The target is a transcriptional repressor from a Gemmatimonadota bacterium.

Target sequence: MDSSTKNNFRRVLAKHGQRYTRQRDVVFSIVSKTAAHPTAEKIYLEARSLLPSISLATVYKNLDTLVSCGLAKRVSHVDGSSRYCCRSDPHHHATCLGCGSVSDIPGTLGAEELSKVHTQARDFTITGYELELNGYCPKCNPSSFS

Starting minibinder sequence: MRVIVRNVDSGQEWRAELLRIVRVGDRWYAILVFEFGSKLVPEIAEIRWDEDENAYAYRDQSGDLLAIRPDLN

A model of the two together, with the target as the first chain:
């Protein structure tokens, strides 16, 4: 992690009442340096190479902390597992129903689409949304087999 | 026993099962099983009574002070 990224990491943690720790740094670094969407168990196995005594519970707690701070996003997978992503640009995730691969889809819902949701919410205050996309990657696309 | 494990400083909480408390010498340990979604993950916590929190607490590996209280829900 370069110094500007590390300074931002510390600032965001402090904004959410969280302290910087080496364990948090290691977990965040593992997730942020890959385009893969690793499970907590994979993150744990990688973290042990740097922190041999780290426990799986510590990895899970730190991932929960990163998600609560907006530094990571939890991604649902068709196999029932949770995967993690630190990509900083606005994006959503699409899961292939054929092979289970997860792709990043850049962007957010447009203002018009969000306005429709707010209008239908009436007296409910909307503070956010999550979009789960499911479909087929090019290798698994049923139309590519026709 | 079902418990809530709370980060004293941040207020972040987790659900866990307290399986037992074990004494080794003059130290006390809670055997916890955390619930992270569908995953059950054990942790052994060296606990002490924390006067400010009026609860048993421990320092986890990240150095956070975590208080343990019964889950009354």
């Amino acid at each position: 992690m370069d110094s500007s990224t590390k300074n931002n990491f510390r600032r965001v943690l402090a904004k959410h009442g969280q302290r910087y720790t080496r364990q948090r740094d290691v977990v965040f670094s593992i997730v942020s340096k890959t385009a893969a969407h690793p499970t907590a168990e994979k993150i744990y196995l990688e973290a042990r190479s740097l922190l041999p005594s780290i426990s799986l519970a510590t990895v899970y707690k730190n991932l929960d902390t990163l998600v609560s701070c907006g530094l990571a996003k939890r991604v649902s997978h068709v196999d029932g597992s949770s995967r993690y992503c630190c990509r900083s640009d606005p994006h959503h995730h699409a899961t292939c129903l054929g092979c289970g691969s997860v792709s990043d889809i850049p962007g957010t819902l447009g203002a018009e689409e969000l306005s429709k949701v707010h209008t239908q919410a009436r007296d409910f205050t909307i503070t956010g949304y999550e979009l789960e996309l499911n479909g087929y990657c090019p290798k698994c696309n049923p139309s590519s087999f026709s | 026993m079902r418990v809530i494990v709370r980060n004293v400083d941040s207020g972040q909480e987790w659900r866990a099962e307290l399986l037992r408390i074990v004494r080794v010498g003059d130290r006390w340990y809670a055997i916890l099983v955390f619930e992270f979604g569908s995953k059950l993950v054990p942790e052994i916590a060296e606990i002490r009574w924390d006067e400010d929190e009026n609860a048993y607490a421990y320092r986890d590996q990240s150095g956070d002070l975590l208080a343990i209280r019964p889950d009354l829900n």

All structures and outcomes here are computed predictions, not measurements, and real binding may differ.

## Variant 1: D9Q

The predicted result of D9Q is a large setback against the starting design, our first reference. Binder D9 sits in a loop and only grazes target G17, yet with glutamine there the binder cannot be placed reliably. So slight a contact does not explain the loss, although the aspartate may help shape its own loop. D9 stays.

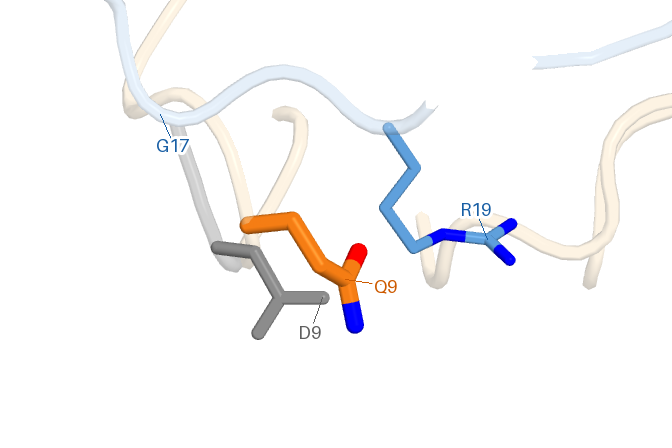
D9Q is laid onto the reference pose, with the old side chain in gray, the new one in orange and target G17 and R19 in blue. The close-ups each come from a single predicted structure, whose polar contacts are dashed; only those that persist from model to model count as bonds in the text.

## Variant 2: Q61N

It would seem that Q61N leaves predicted affinity lower than the reference's. The binder's loop residue Q61 lies against target I54 and T58 and hydrogen-bonds to Q23, S55, T58 and the backbone of S53. The shorter asparagine keeps all of these but the S53 bond. Reduced reach may contribute, though contacts also form elsewhere and the cause is uncertain. The replacement is dropped.

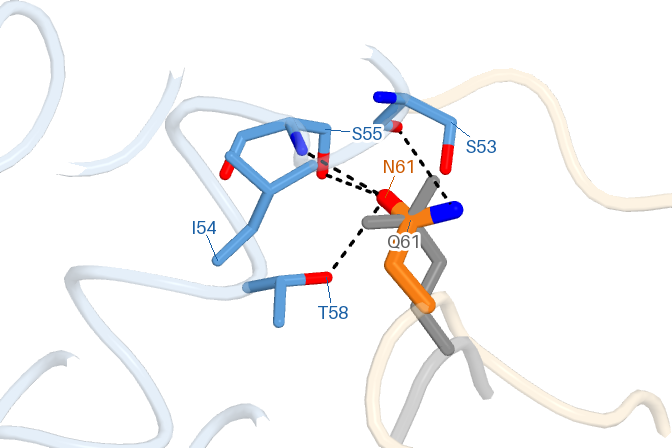
Q61N is shown with target S53, I54, S55 and T58.

## Variant 3: K39I+Y58F

When K39I+Y58F is modeled, the complex is greatly destabilized. In the reference, binder K39 on strand 4 forms a salt bridge with target E41 and rests against target Y60, while binder Y58 on strand 6 brushes target K61. The variant loses a charge and a hydroxyl and yields no dependable binding mode. Either loss could be responsible, and neither replacement is kept.

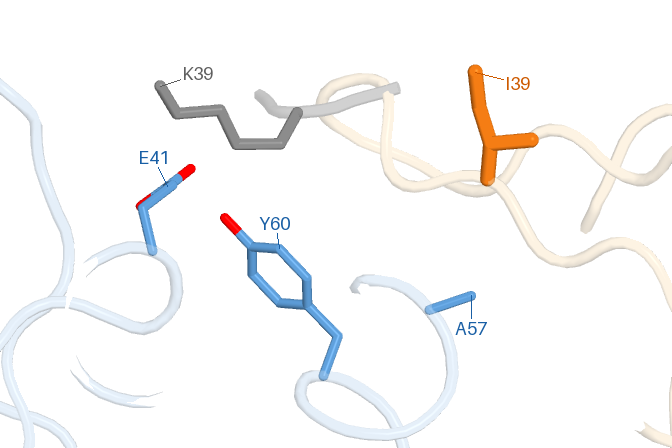
K39I is laid onto the reference pose beside target E41, A57 and Y60.

## Variant 4: N7L+D60T

Computationally, the binder carrying N7L+D60T binds much less favorably than the reference. Binder N7 on strand 1 has only marginal contact with target Q18, but D60 on strand 6 pairs with the positive charge of target K61. Threonine cannot form that salt bridge, which is a plausible cause. With the variant's placement unresolved, a cost from N7L is also possible. The pair is discarded.

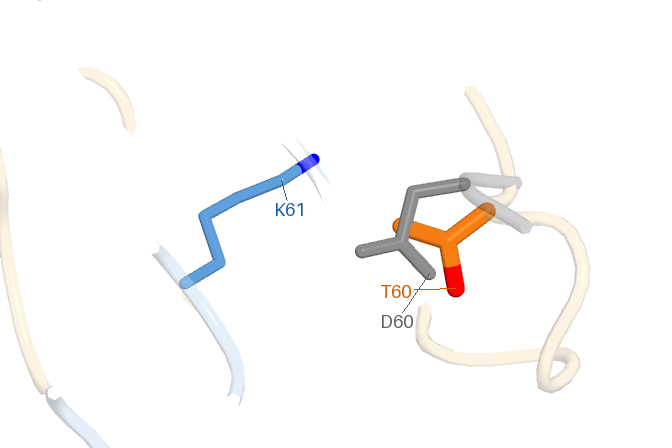
D60T is laid onto the reference pose beside target K61.

## Variant 5: F34M

Should F34M be adopted, the target is expected to be held about as tightly as before. Binder F34 on strand 3 leans on target K61, which methionine only skims. This suggests that close packing by the ring adds little. With no gain, the reference keeps F34.

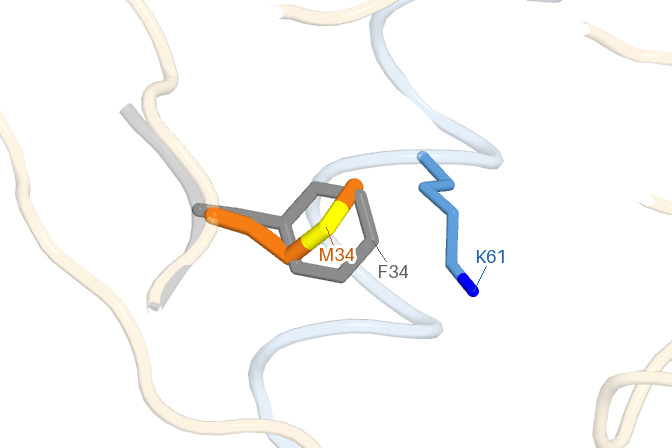
F34M is shown with target K61.

## Variant 6: Q12L+V41S

As for Q12L+V41S, predicted binding is essentially unaffected. Binder Q12 on strand 2 hydrogen-bonds to target Q18, T65 and the backbone of D64. Leucine trades these bonds for packing along the target helix at D64, T65 and S68. On binder strand 4, serine gives up valine's contact with target Y60, stays against L56 and A57, and bonds to the A57 backbone. The replacements may each be neutral or may cancel, and the reference stands.

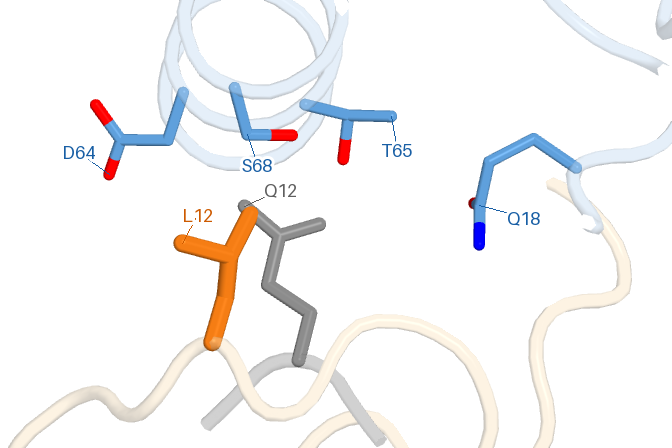
Q12L is shown with target Q18, D64, T65 and S68.

## Variant 7: Q61W+G63N

In prediction, Q61W+G63N amounts to a neutral change. Tryptophan still lies against target I54 and T58 but loses glutamine's side-chain hydrogen bonds. The binder's backbone bonds, from position 61 to target Q23 and from position 63 on strand 7 to target R19, survive the change of side chains. The broad ring or new contacts elsewhere may offset what is lost. Neither replacement is carried forward.

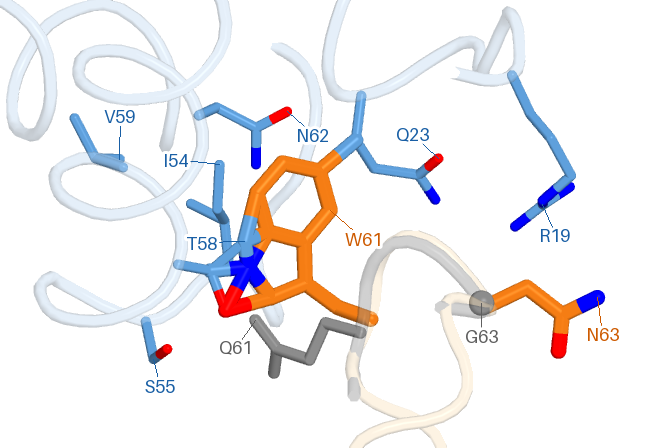
Q61W+G63N is shown with target residues including R19, Q23, I54, S55 and T58.

## Variant 8: D9H+W14K

D9H+W14K appears to leave predicted affinity far lower. In the reference, binder W14 on strand 2 covers target K61 and D64 and hydrogen-bonds to the latter. Lysine removes the ring and would bring a positive charge near target K61. No credible complex emerges, but that also happens when binder D9 alone becomes glutamine, so W14K cannot be singled out. Both original residues stay.

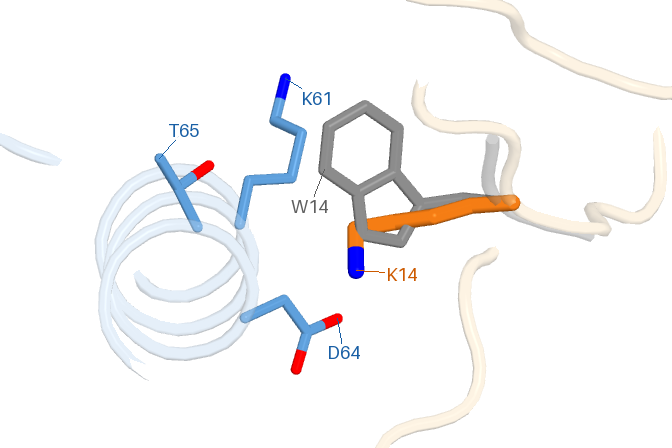
W14K is laid onto the reference pose beside target K61, D64 and T65.

## Variant 9: Q12M

When Q12M is modeled, the complex is stabilized. Methionine gives up glutamine's hydrogen bonds to target Q18, T65 and the D64 backbone, and settles against target D64, T65 and S68. Surface hydrogen bonds compete with water and often yield little net benefit, so a flexible nonpolar chain fitted to the helix may be worth more. This variant becomes the reference.

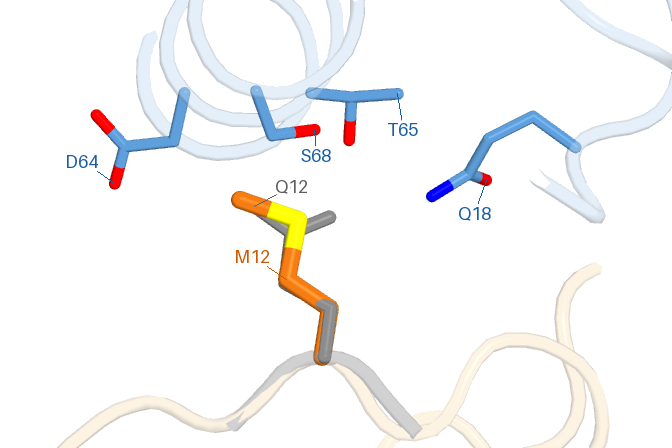
Q12M is shown with target Q18, D64, T65 and S68.

## Variant 10: F36L

The binder carrying F36L is computed to bind far less favorably than the new reference. Binder F36 on strand 3 spans target A57, Y60 and K61, neighbors on one face of the helix. With leucine, the binder has no well-defined position on the target. Since leucine is also hydrophobic, the size and flat shape of the ring probably matter. F36 is retained.

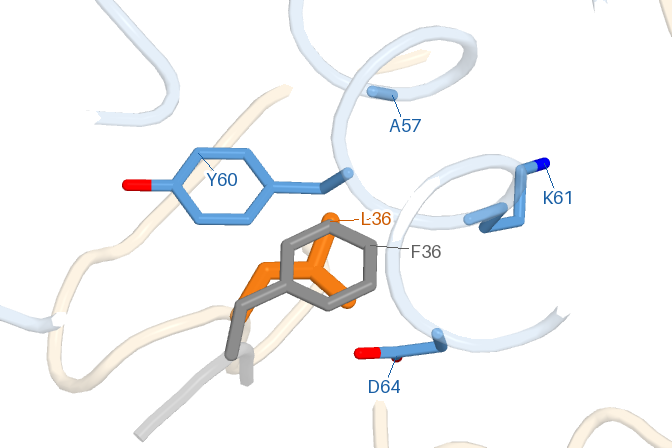
F36L is shown with target A57, Y60, K61 and D64.

## Variant 11: M12Y

Should M12Y be adopted, the target is expected to be held more weakly. Tyrosine preserves methionine's contacts with target D64 and S68 but loses T65. A rigid ring may follow this helical surface less closely than a flexible chain does. The reference keeps M12.

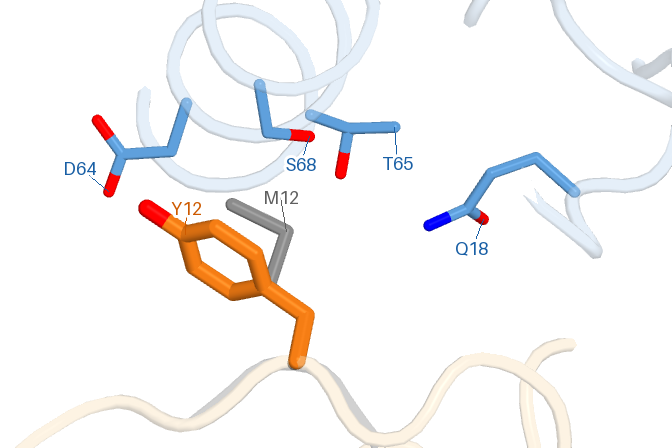
M12Y is shown with target Q18, D64, T65 and S68.

## Variant 12: F34I+F36N

With F34I+F36N, predicted binding suffers severely. Binder strand 3 loses the rings that face target A57, Y60 and K61, and no trustworthy arrangement is found. Because position 34 tolerates methionine while position 36 does not tolerate even leucine, the small, polar asparagine is the likelier cause. The pair is rejected.

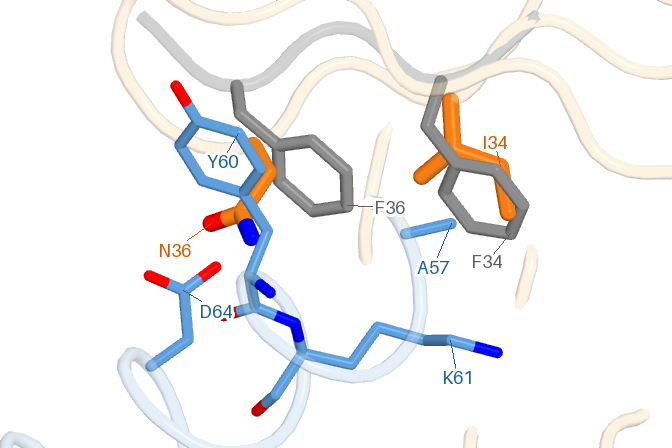
F34I+F36N is laid onto the reference pose beside target A57, Y60, K61 and D64.

## Variant 13: K39M+E43R

The predicted result of K39M+E43R is a major setback. On binder strand 4, K39 pairs with target E41, and E43 pairs with target K61 while touching A57. Methionine removes the first charge, and arginine reverses the second where it could repel target K61. Lost charge complementarity is a reasonable inference, but the modeled complex is too uncertain to confirm it or divide the blame. Neither replacement is kept.

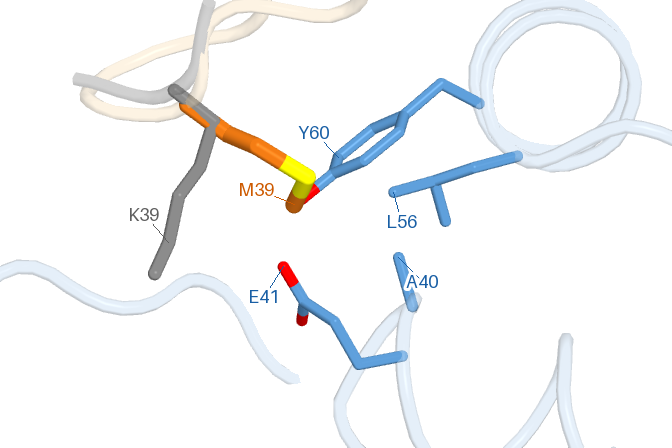
K39M is laid onto the reference pose beside target A40, E41, L56 and Y60.

## Variant 14: M12L+L66D

It would seem that M12L+L66D lowers predicted affinity. Leucine meets target D64, T65 and S68 as methionine does, and aspartate on binder strand 7 turns a glancing contact with target K61 into a salt bridge. Elsewhere, binder K39 loses its bridge to target E41, binder S10 its bond to target Q18, and binder W14 its packing against target D64. These losses may outweigh the new ion pair. The reference is unchanged.

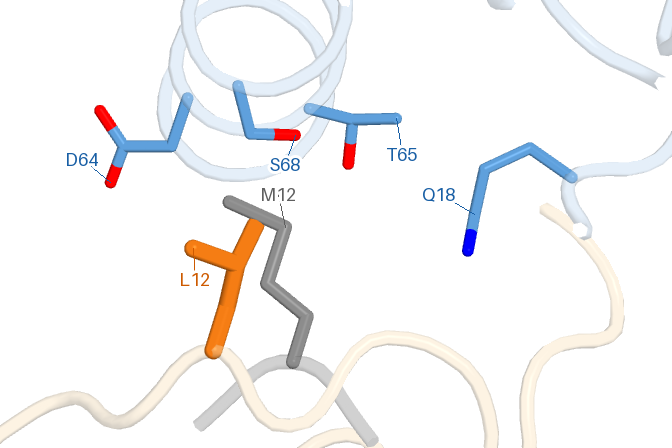
M12L is shown with target Q18, D64, T65 and S68.

## Variant 15: K39R+V41I

When K39R+V41I is modeled, the complex is destabilized. Both strand 4 replacements are conservative: arginine still pairs with target E41 and lies against Y60, and isoleucine still meets target L56, A57 and Y60. The contacts do not explain the decline, though the larger side chains may fit less comfortably. The binder keeps K39 and V41.

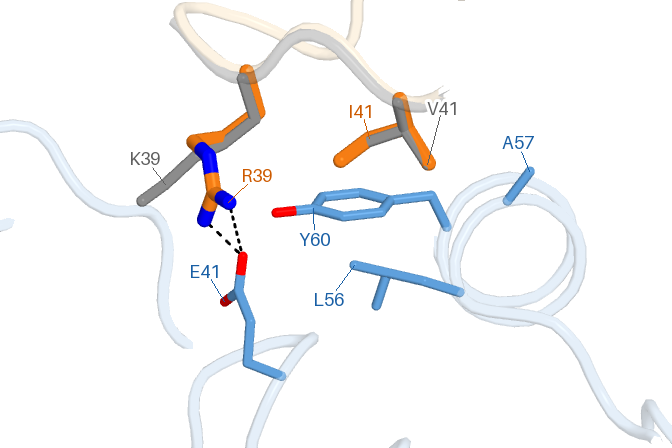
K39R+V41I is shown with target E41, L56, A57 and Y60.

## Variant 16: M12S+L66W

Computationally, the binder carrying M12S+L66W binds far less well than the reference. Serine only grazes target D64 and leaves T65 and S68 uncovered. The new tryptophan presses more closely on target K61 than leucine does, but binder W14 loses its own contact with that lysine and its hydrogen bond to target D64. Lost packing at position 12 and disturbance around the lysine may both contribute. The variant is set aside.

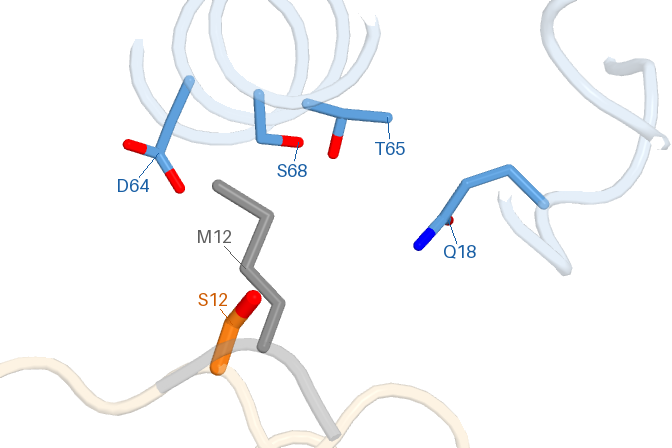
M12S is shown with target Q18, D64, T65 and S68.

## Variant 17: D60Y+Q61L

Should D60Y+Q61L be adopted, the predicted hold on the target is much weaker. The new tyrosine lies against target T58 and K61 but cannot replace aspartate's salt bridge to K61. Leucine touches target Q23, S53 and I54 without any of the hydrogen bonds made by binder Q61, and binder S62 loses its bond to target N62. Packing seems a poor substitute for this polar network as a whole. The reference stands.

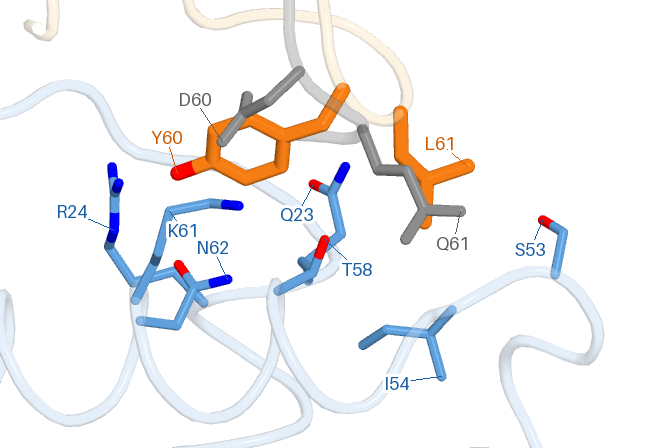
D60Y+Q61L is shown with target residues including Q23, S53, I54, T58, K61 and N62.

## Variant 18: Q61D+S62Q

With Q61D+S62Q, predicted binding improves. In this binder loop, aspartate keeps the hydrogen bonds to target Q23, S55 and T58 while releasing S53 and I54. Glutamine at position 62 preserves serine's bonds to target R19 and N62, adds one to T21, and fits against T21, Q23 and T58. A carboxylate is a good partner for hydroxyl groups, and the longer glutamine covers more surface, but neither replacement is tested alone. Both enter the reference.

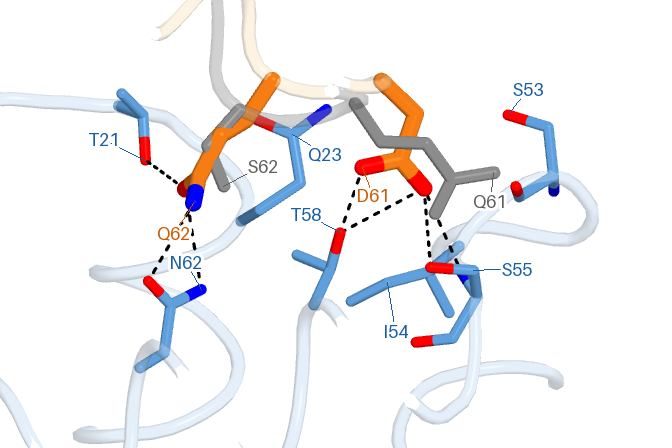
Q61D+S62Q is shown with target T21, Q23, S53, I54, S55, T58 and N62.

## What the target wants from a binder

The best design carries Q12M+Q61D+S62Q and is predicted to bind far better than the starting design, with a confidently modeled interface.

Final sequence: MRVIVRNVDSGMEWRAELLRIVRVGDRWYAILVFEFGSKLVPEIAEIRWDEDENAYAYRDDQGDLLAIRPDLN

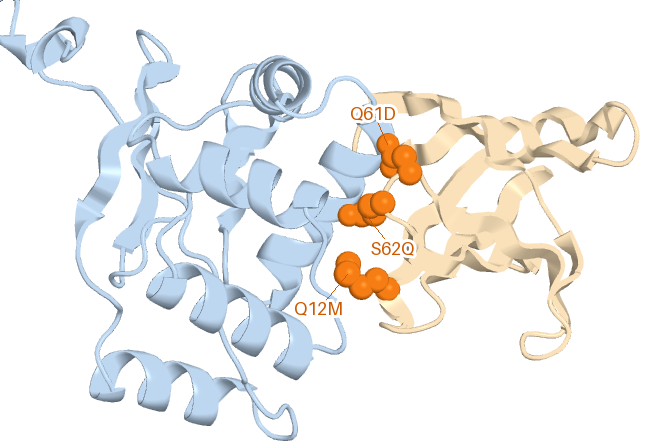
The final complex is shown with the target in pale blue, the binder in pale orange and the side chains that differ from the start as orange spheres.

The predictions favor closely fitted nonpolar side chains along the target helix from L56 to S68. The clearest evidence is for an aromatic ring at binder position 36 and a flexible methionine at 12. Binder W14 and V41 extend this surface, although they are replaced only in combinations, while position 34 accepts methionine without apparent cost.

Around that surface, the favored design matches charges: binder K39 faces target E41, binder E43 and D60 face target K61, and binder D64, never varied, faces target R19 and R24. The predictions also favor hydrogen-bonding side chains in the binder loop, with D61 and Q62 together engaging target T21, Q23, S55, T58 and N62.

They argue against shrinking binder F36, placing tyrosine at 12, or replacing D9 merely because it makes so little contact. Paired replacements further suggest avoiding the removal or reversal of the matched charges, a very small residue at 12, added bulk at 39 and 41, and new contacts with target K61 that come at the expense of existing ones.